The target is a MoaD family protein from Eubacteriales, or possibly one domain of it, and the binder is a 117-residue nanobody. The site is a patch of helices and loops where hydrophobic side chains lie among charged ones. All structures and binding effects described here are computed, and none has been measured.

Target sequence: MIEIRLKTILGIVNLVGGLKEQKVYIEQDARVFDLLEILVLKYGHEFKQKIFDDSMEINRGIAMFINGRNIYALDGLKTKLCLGDEFLIFPPVGGG

Starting nanobody: QVQLQESGGGLVQPGGSLRLSCAASGFTLKDYDLRWYRQAPGEEREFVAFIFYGGSLINYADSVKGRFTISRDNGKNTLYLQMNSLKPEDTAVYFCVAKEFDDRASWGQGTQVTVSS

Predicted starting complex, target first:
Amino acid sequence: MIEIRLKTILGIVNLVGGLKEQKVYIEQDARVFDLLEILVLKYGHEFKQKIFDDSMEINRGIAMFINGRNIYALDGLKTKLCLGDEFLIFPPVGGG
Amino acid sequence: QVQLQESGGGLVQPGGSLRLSCAASGFTLKDYDLRWYRQAPGEEREFVAFIFYGGSLINYADSVKGRFTISRDNGKNTLYLQMNSLKPEDTAVYFCVAKEFDDRASWGQGTQVTVSS
Repeated sequence: MIEIRLKTILGIVNLVGGLKEQKVYIEQDARVFDLLEILVLKYGHEFKQKIFDDSMEINRGIAMFINGRNIYALDGLKTKLCLGDEFLIFPPVGGG
Repeated sequence: QVQLQESGGGLVQPGGSLRLSCAASGFTLKDYDLRWYRQAPGEEREFVAFIFYGGSLINYADSVKGRFTISRDNGKNTLYLQMNSLKPEDTAVYFCVAKEFDDRASWGQGTQVTVSS
């Protein structure tokens, strides 16, 4: 298991227990979508609907960052997470 | 390259059951999100069911919840759809889909399911 730091802001904070920052423990070599699966299982339907549409595609306007870098500048959802990484989920802003 | 082949379709009476299978070749399913879609004549393709590559996260279209069960067997490199309590409205060609989250989707050829008395 490796420890990462999950950060959330705005409307996502209440969907993850009201925590702006929390430690999450994941498997060695886990990728971004492994983390998303863990979070959906832990926080349930309202979190799932914020991140994924009905066809389980990432909702438009959701941005995710590892250590300040957008994951789509890396390997997207297949980007591996490392011990001590900071993972930020940024919700859509504006209309939606 | 990536090839998906559905099987298990057929003609069944209302209330009956079918089990669809989707065998993959040219890749391993364990790294992919897997979906079933269906298409009735004259209609657009409709989402049916989703299973995450880890197997723990599953989602269904409202029209099939409680009647259909998606599953995967990574050891056999196969995706399944168990369809129970079938209705005439379930009549369609059913497609399996393997997708990386970012963009590349592979579609099977489809298998016909017909629910009719």

Numbering runs sequentially along each chain, with no antibody scheme. At the start, the nanobody's CDR2 lies against the target helix bearing Phe33, Asp34, Glu37 and Val40, and also reaches target Lys48 and Met56. Arg35 of CDR1 hydrogen-bonds to the backbone of target Ser55 and Met56 and, like Lys99 of CDR3, pairs with target Glu57. CDR3 also covers target Phe33, Leu77 and Lys78. Mutations always refer to the binder, and each variant is built on and compared with the best design so far, the current lead.

If Phe52Tyr is made in CDR2, the binder is predicted to bind about equally well. The ring still rests on target Phe33 and Glu37, and its new hydroxyl hydrogen-bonds to target Asp34. An exposed carboxylate is already well served by water, which may explain why the bond earns so little. The starting design remains the lead.

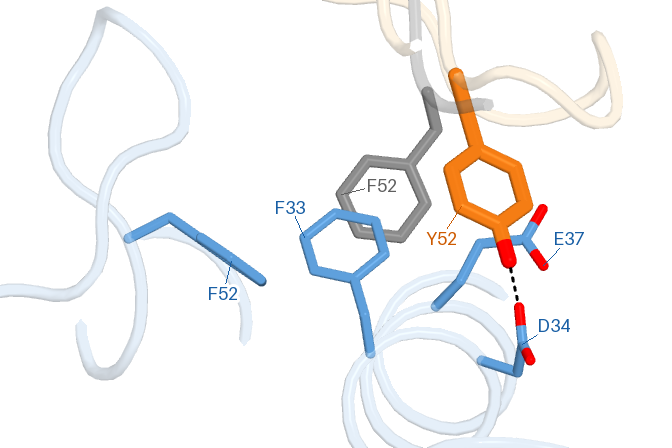
Phe52Tyr near target Phe33, Asp34, Glu37 and Phe52, with the old side chain gray, the new one orange and target residues blue. These views use one predicted model apiece and draw its polar contacts as dashes; the text follows the consensus of the predictions, so the two can differ.

The model says Leu57Phe + Phe101Leu weakens the interface. In the lead, Leu57 of CDR2 lies on target Glu37, Val40 and Met56, while Phe101 of CDR3 covers target Phe33 and Leu77. The variant cannot be placed reliably, so its contacts are unknown. Either hydrophobic patch might fit its new partner poorly.

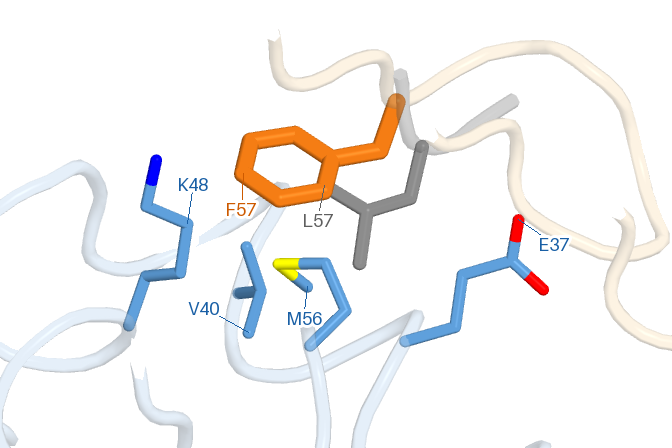
Leu57Phe with target Glu37, Val40, Lys48 and Met56.

When Gly54Ser + Ser56Arg is applied in CDR2, binding should strengthen. Gly54 only grazed target Glu37, and Ser56 bonded to it through the backbone. Now Ser54 offers that carboxylate a hydrogen bond and Arg56 forms a salt bridge with it. Both suit an acidic residue, though their shares cannot be separated. This variant becomes the current lead.

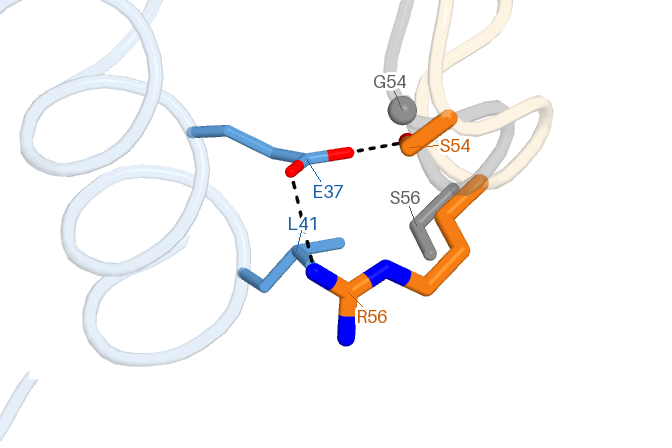
Gly54Ser + Ser56Arg with target Glu37 and Leu41.

In the Asp33Glu variant, predicted recognition of the target is far poorer. The binder's Asp33, in CDR1, sits against the ring of target Phe33, and with glutamate the model finds no trustworthy arrangement. The charge is unchanged, so the extra length may be pushing a carboxylate into a tight, hydrophobic spot.

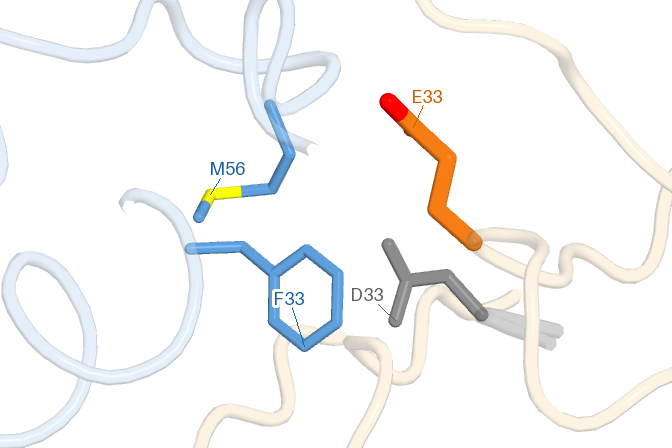
Asp33Glu with target Phe33 and Met56.

With Asp102Ile + Asp103Gly in CDR3, the binder is expected to grip less well. Asp102 hydrogen-bonds to target Tyr72 and the backbone of Leu77, and Asp103 pairs with target Lys78. Neither replacement side chain can make such bonds, and neither keeps a consistent contact. Losing this polar attachment is the likely cost.

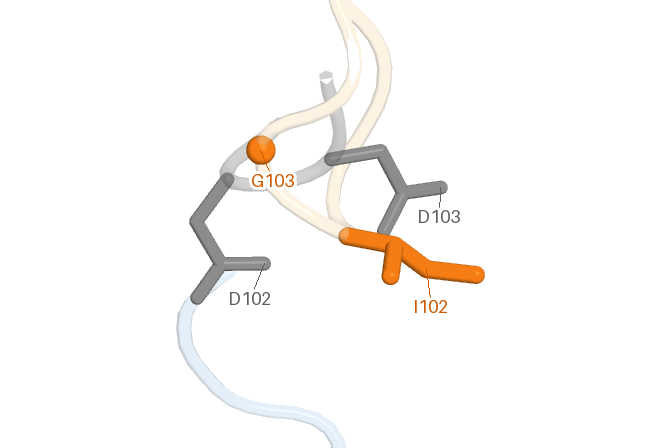
Asp102Ile + Asp103Gly, with the old binder laid onto the new pose and no target residue near enough to draw.

Predicted affinity is essentially unaltered by Asn59Val in CDR2. Asn59 hydrogen-bonds to target Lys48 and the backbone of Asp54, and leans on Met56. Valine gives up the bonds but packs against target Lys48 and Met56, apparently an even trade. The lead keeps asparagine.

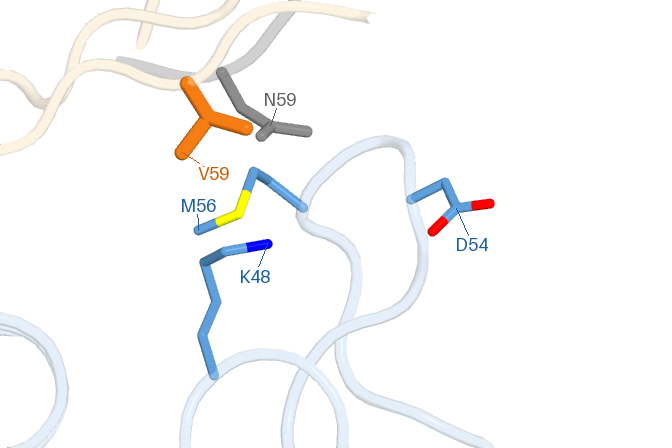
Asn59Val with target Lys48, Asp54 and Met56.

If Phe50Tyr + Phe52Leu is made in CDR2, the binder is predicted to bind worse. Tyr50 still meets target Met56, and Leu52 still meets target Phe33 and Glu37. Nearby, however, binder Asp33 no longer packs against target Phe33, nor Tyr53 against target Asp34. The loops may sit slightly differently, but neither mutation can be singled out.

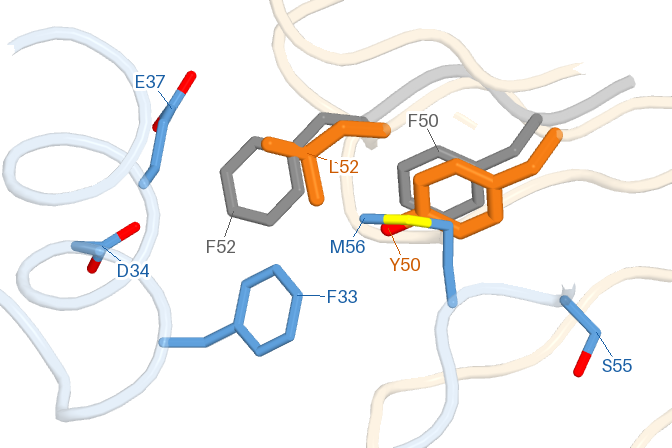
Phe50Tyr + Phe52Leu with target Phe33, Asp34, Glu37, Ser55 and Met56.

The model says Phe50Pro + Glu100His greatly weakens the interface, and it leaves the binding geometry uncertain. In the lead, Phe50 rests on target Met56, while Glu100 of CDR3 only brushes target Lys78. Proline removes the ring and could distort the strand leading into CDR2, making it the natural suspect, though histidine is not tested alone.

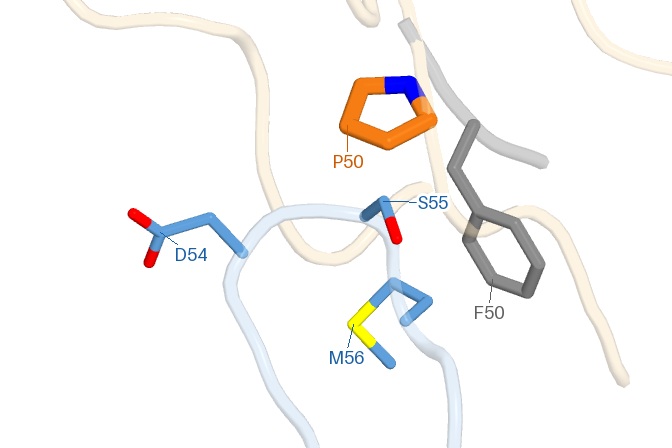
Phe50Pro, with the variant laid onto the earlier design's pose, beside target Asp54, Ser55 and Met56.

When Leu57Met is applied, binding should persist much as before. Methionine keeps leucine's contacts with target Val40 and Met56 and also reaches Glu37. A flexible hydrophobic chain of similar size seems to serve equally well, and the lead retains leucine.

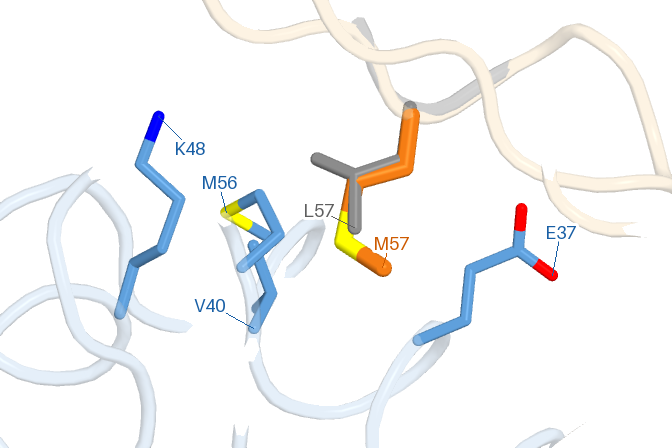
Leu57Met with target Glu37, Val40, Lys48 and Met56.

In the Leu57Thr variant, computed recognition is poorer. Threonine hydrogen-bonds to target Glu37 through both side chain and backbone, but it is too short to keep the packing on target Val40 and Met56. Taken with methionine, this suggests that covering the hydrophobic patch is worth more here than extra polar bonds.

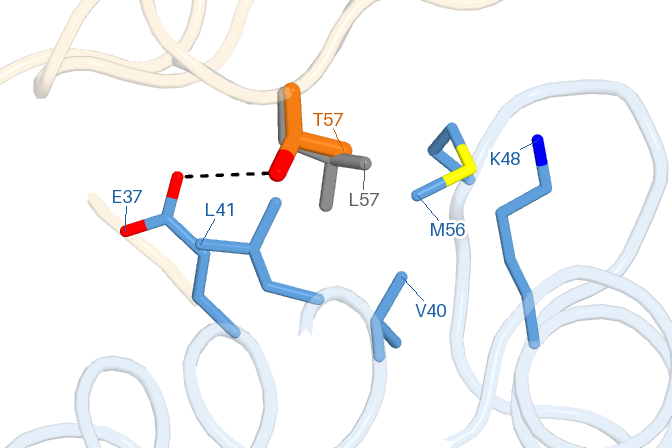
Leu57Thr with target Glu37, Val40, Leu41, Lys48 and Met56.

With Glu100Tyr, the binder is predicted to grip far better. Tyrosine, like glutamate, only skims target Lys78, so its own contacts do not explain the gain. New packing appears elsewhere: binder Tyr53 on target Phe33, Leu57 on target Glu37, and Asp102 on target Tyr72. Perhaps tyrosine settles CDR3, or perhaps shedding a negative charge helps against a largely acidic site. This becomes the current lead.

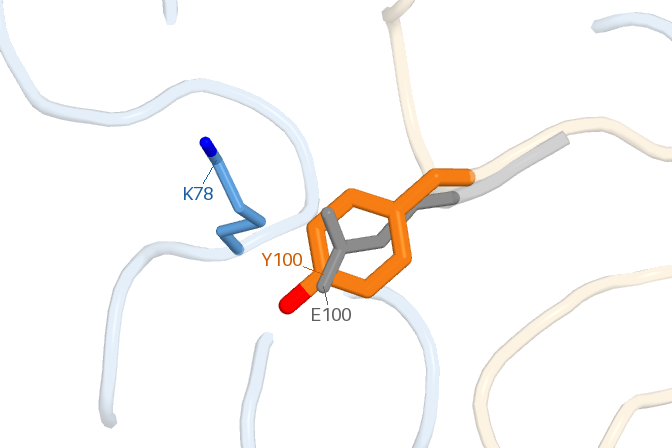
Glu100Tyr with target Lys78.

Predicted affinity is severely compromised by Tyr53Leu + Ser54His in CDR2. Tyr53 lies across target Phe33 and Asp34 and hydrogen-bonds to the latter, whereas leucine makes only glancing contact with target Arg31 and Asp34. Histidine loses serine's bond to target Glu37 and finds no lasting partner. The pair thus loosens the hold on both acidic residues of this helix, which probably accounts for the drop.

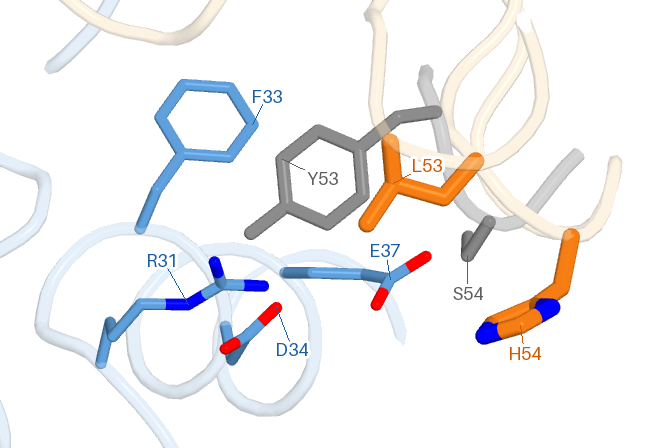
Tyr53Leu + Ser54His with target Arg31, Phe33, Asp34 and Glu37.

If Ser54Tyr + Lys99Tyr is made, the binder is expected to bind much worse. Tyr54 hardly reaches target Asp34 and Glu37, and serine's hydrogen bond is gone. Tyr99 hydrogen-bonds to target Glu57 but cannot replace lysine's charge, and binder Arg35 loses its salt bridge to that glutamate too. Leaving it without a positive partner plausibly adds to the loss at position 54.

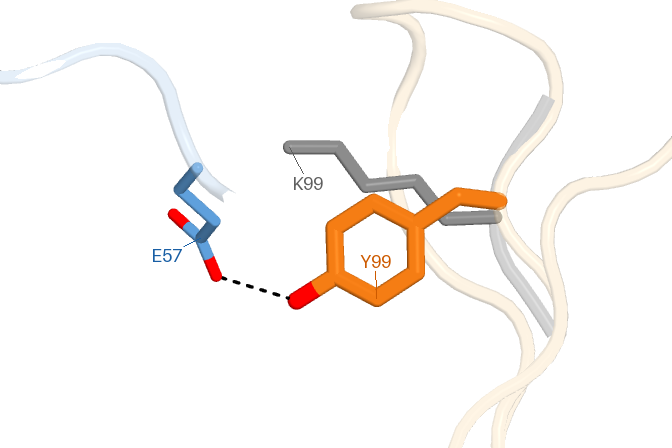
Lys99Tyr with target Glu57.

The model says Tyr100Ser + Phe101Trp weakens the interface, even though Ser100 gains a hydrogen bond to target Lys78. Phe101 nestles among target Arg31, Phe33, Leu77 and Lys78. The larger tryptophan keeps target Phe33 and Leu77 but trades the other contacts for the target's Phe52. The cost could come from that shift, from removing Tyr100, or from both.

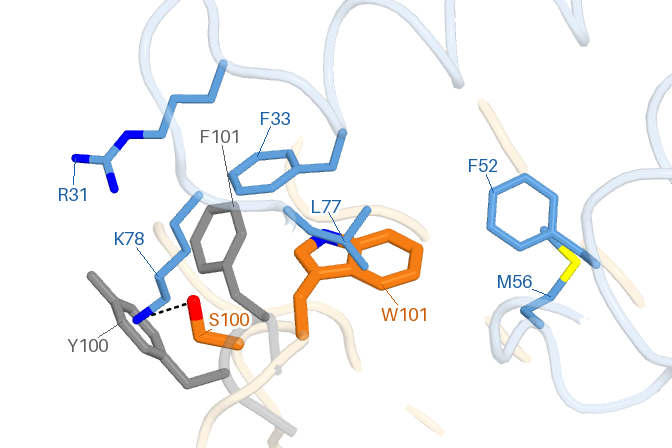
Tyr100Ser + Phe101Trp with target Arg31, Phe33, Phe52, Met56, Leu77 and Lys78.

When Asn59Ser is applied, binding should stay about the same. Serine keeps the hydrogen bond to target Lys48 and the contact with Met56, dropping the bond to the backbone of target Asp54. As with valine, that bond looks dispensable. The lead is unchanged.

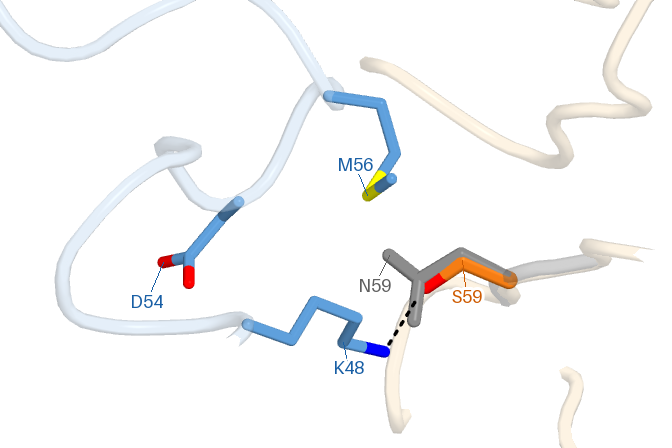
Asn59Ser with target Lys48, Asp54 and Met56.

In the Asp33Asn + Phe52Ser variant, predicted recognition is better. Asn33 packs against target Phe33 as aspartate did, with similar size but no charge. Ser52 also stays in touch with target Phe33, and it hydrogen-bonds to target Glu37 where phenylalanine merely packed. Removing a charge beside an aromatic ring and adding a donor beside a carboxylate could each help. Both mutations enter the current lead.

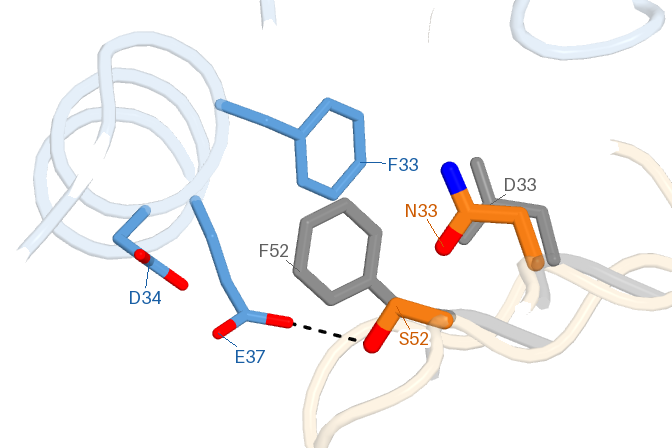
Asp33Asn + Phe52Ser with target Phe33, Asp34 and Glu37.

With Arg35Asn + Asn59Gly, the modelled grip is far worse. Asn35 scarcely reaches target Ser55, giving up arginine's bonds to the loop backbone and its salt bridge with target Glu57. Gly59 retains only a faint contact with target Lys48. Framework Tyr37 picks up a hydrogen bond to target Ser55, evidently too little to compensate. Since position 59 tolerates other changes, arginine is the likelier loss, though glycine may contribute.

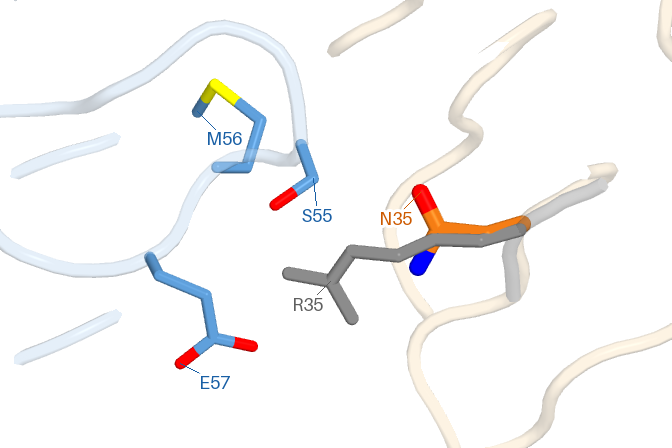
Arg35Asn with target Ser55, Met56 and Glu57.

Predicted affinity is about unaltered by Asp103Glu. Aspartate is now at the limit of its reach to target Lys78, and the longer glutamate restores a salt bridge. Such a pair at the edge of the interface probably gains little over being solvated, and the lead keeps aspartate.

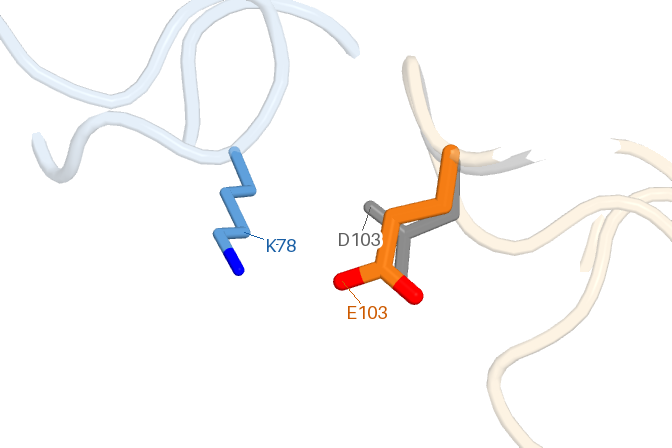
Asp103Glu with target Lys78.

If Phe101Ile + Asp103Leu is made, the binder is predicted to bind worse. Ile101 touches the same target residues as phenylalanine, and Leu103 packs along target Lys78. However, binder Asp102 loses its hydrogen bond and packing with target Tyr72, and Arg56 loses contact with target Leu41. The added hydrophobic contact seems not to make up for these changes.

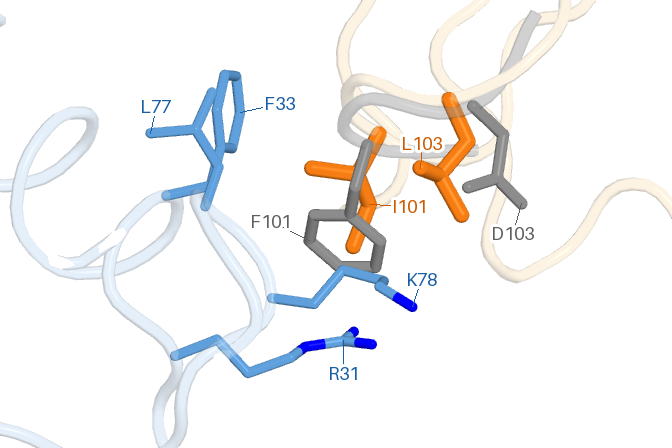
Phe101Ile + Asp103Leu with target Arg31, Phe33, Leu77 and Lys78.

The best design overall carries Asp33Asn + Phe52Ser + Gly54Ser + Ser56Arg + Glu100Tyr. It is predicted to bind far better than the starting nanobody, and its interface is modelled with confidence.

Final nanobody: QVQLQESGGGLVQPGGSLRLSCAASGFTLKDYNLRWYRQAPGEEREFVAFISYSGRLINYADSVKGRFTISRDNGKNTLYLQMNSLKPEDTAVYFCVAKYFDDRASWGQGTQVTVSS

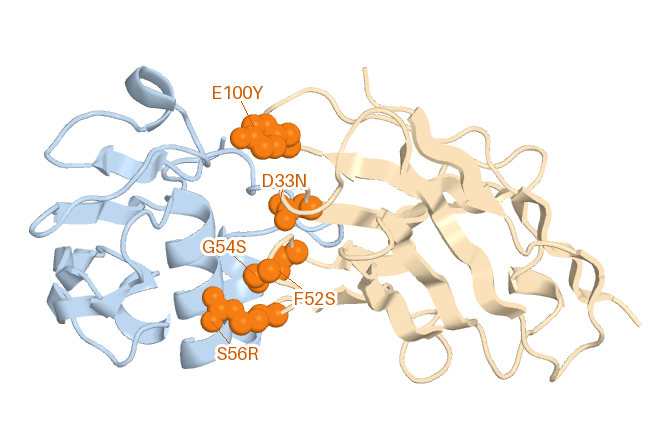
The whole final complex, with the target pale blue, the binder pale orange and the side chains that differ from the start as orange spheres.

The predictions favor a binder that meets this target's acidic residues with donors and positive charge. Target Glu37 is served by serines at binder positions 52 and 54 and arginine at 56, target Asp34 by Tyr53, and target Glu57 and its loop by Arg35 and Lys99. Between these, they favor hydrophobic cover: Phe50 on target Met56, leucine or methionine at 57 over target Val40 and Met56, and Phe101 against target Phe33 and Leu77. Binder position 33 does best with a compact, neutral residue, and Asp102 supplies the bonds to target Tyr72 and the Leu77 backbone. Tyrosine at 100 brings the clearest single gain, apparently indirectly. Binder position 59 accepts asparagine, serine or valine, and 103 accepts either acid.

The clearest things to avoid are glutamate at binder position 33 and threonine at 57. Paired mutations, where blame is less certain, also argue against bulky rings at 54, proline at 50, replacing Tyr53 or Phe101, and removing the charges at 35, 99 and 102. An added hydrogen bond or salt bridge is not enough by itself to raise predicted affinity, least of all when it comes at the expense of hydrophobic packing.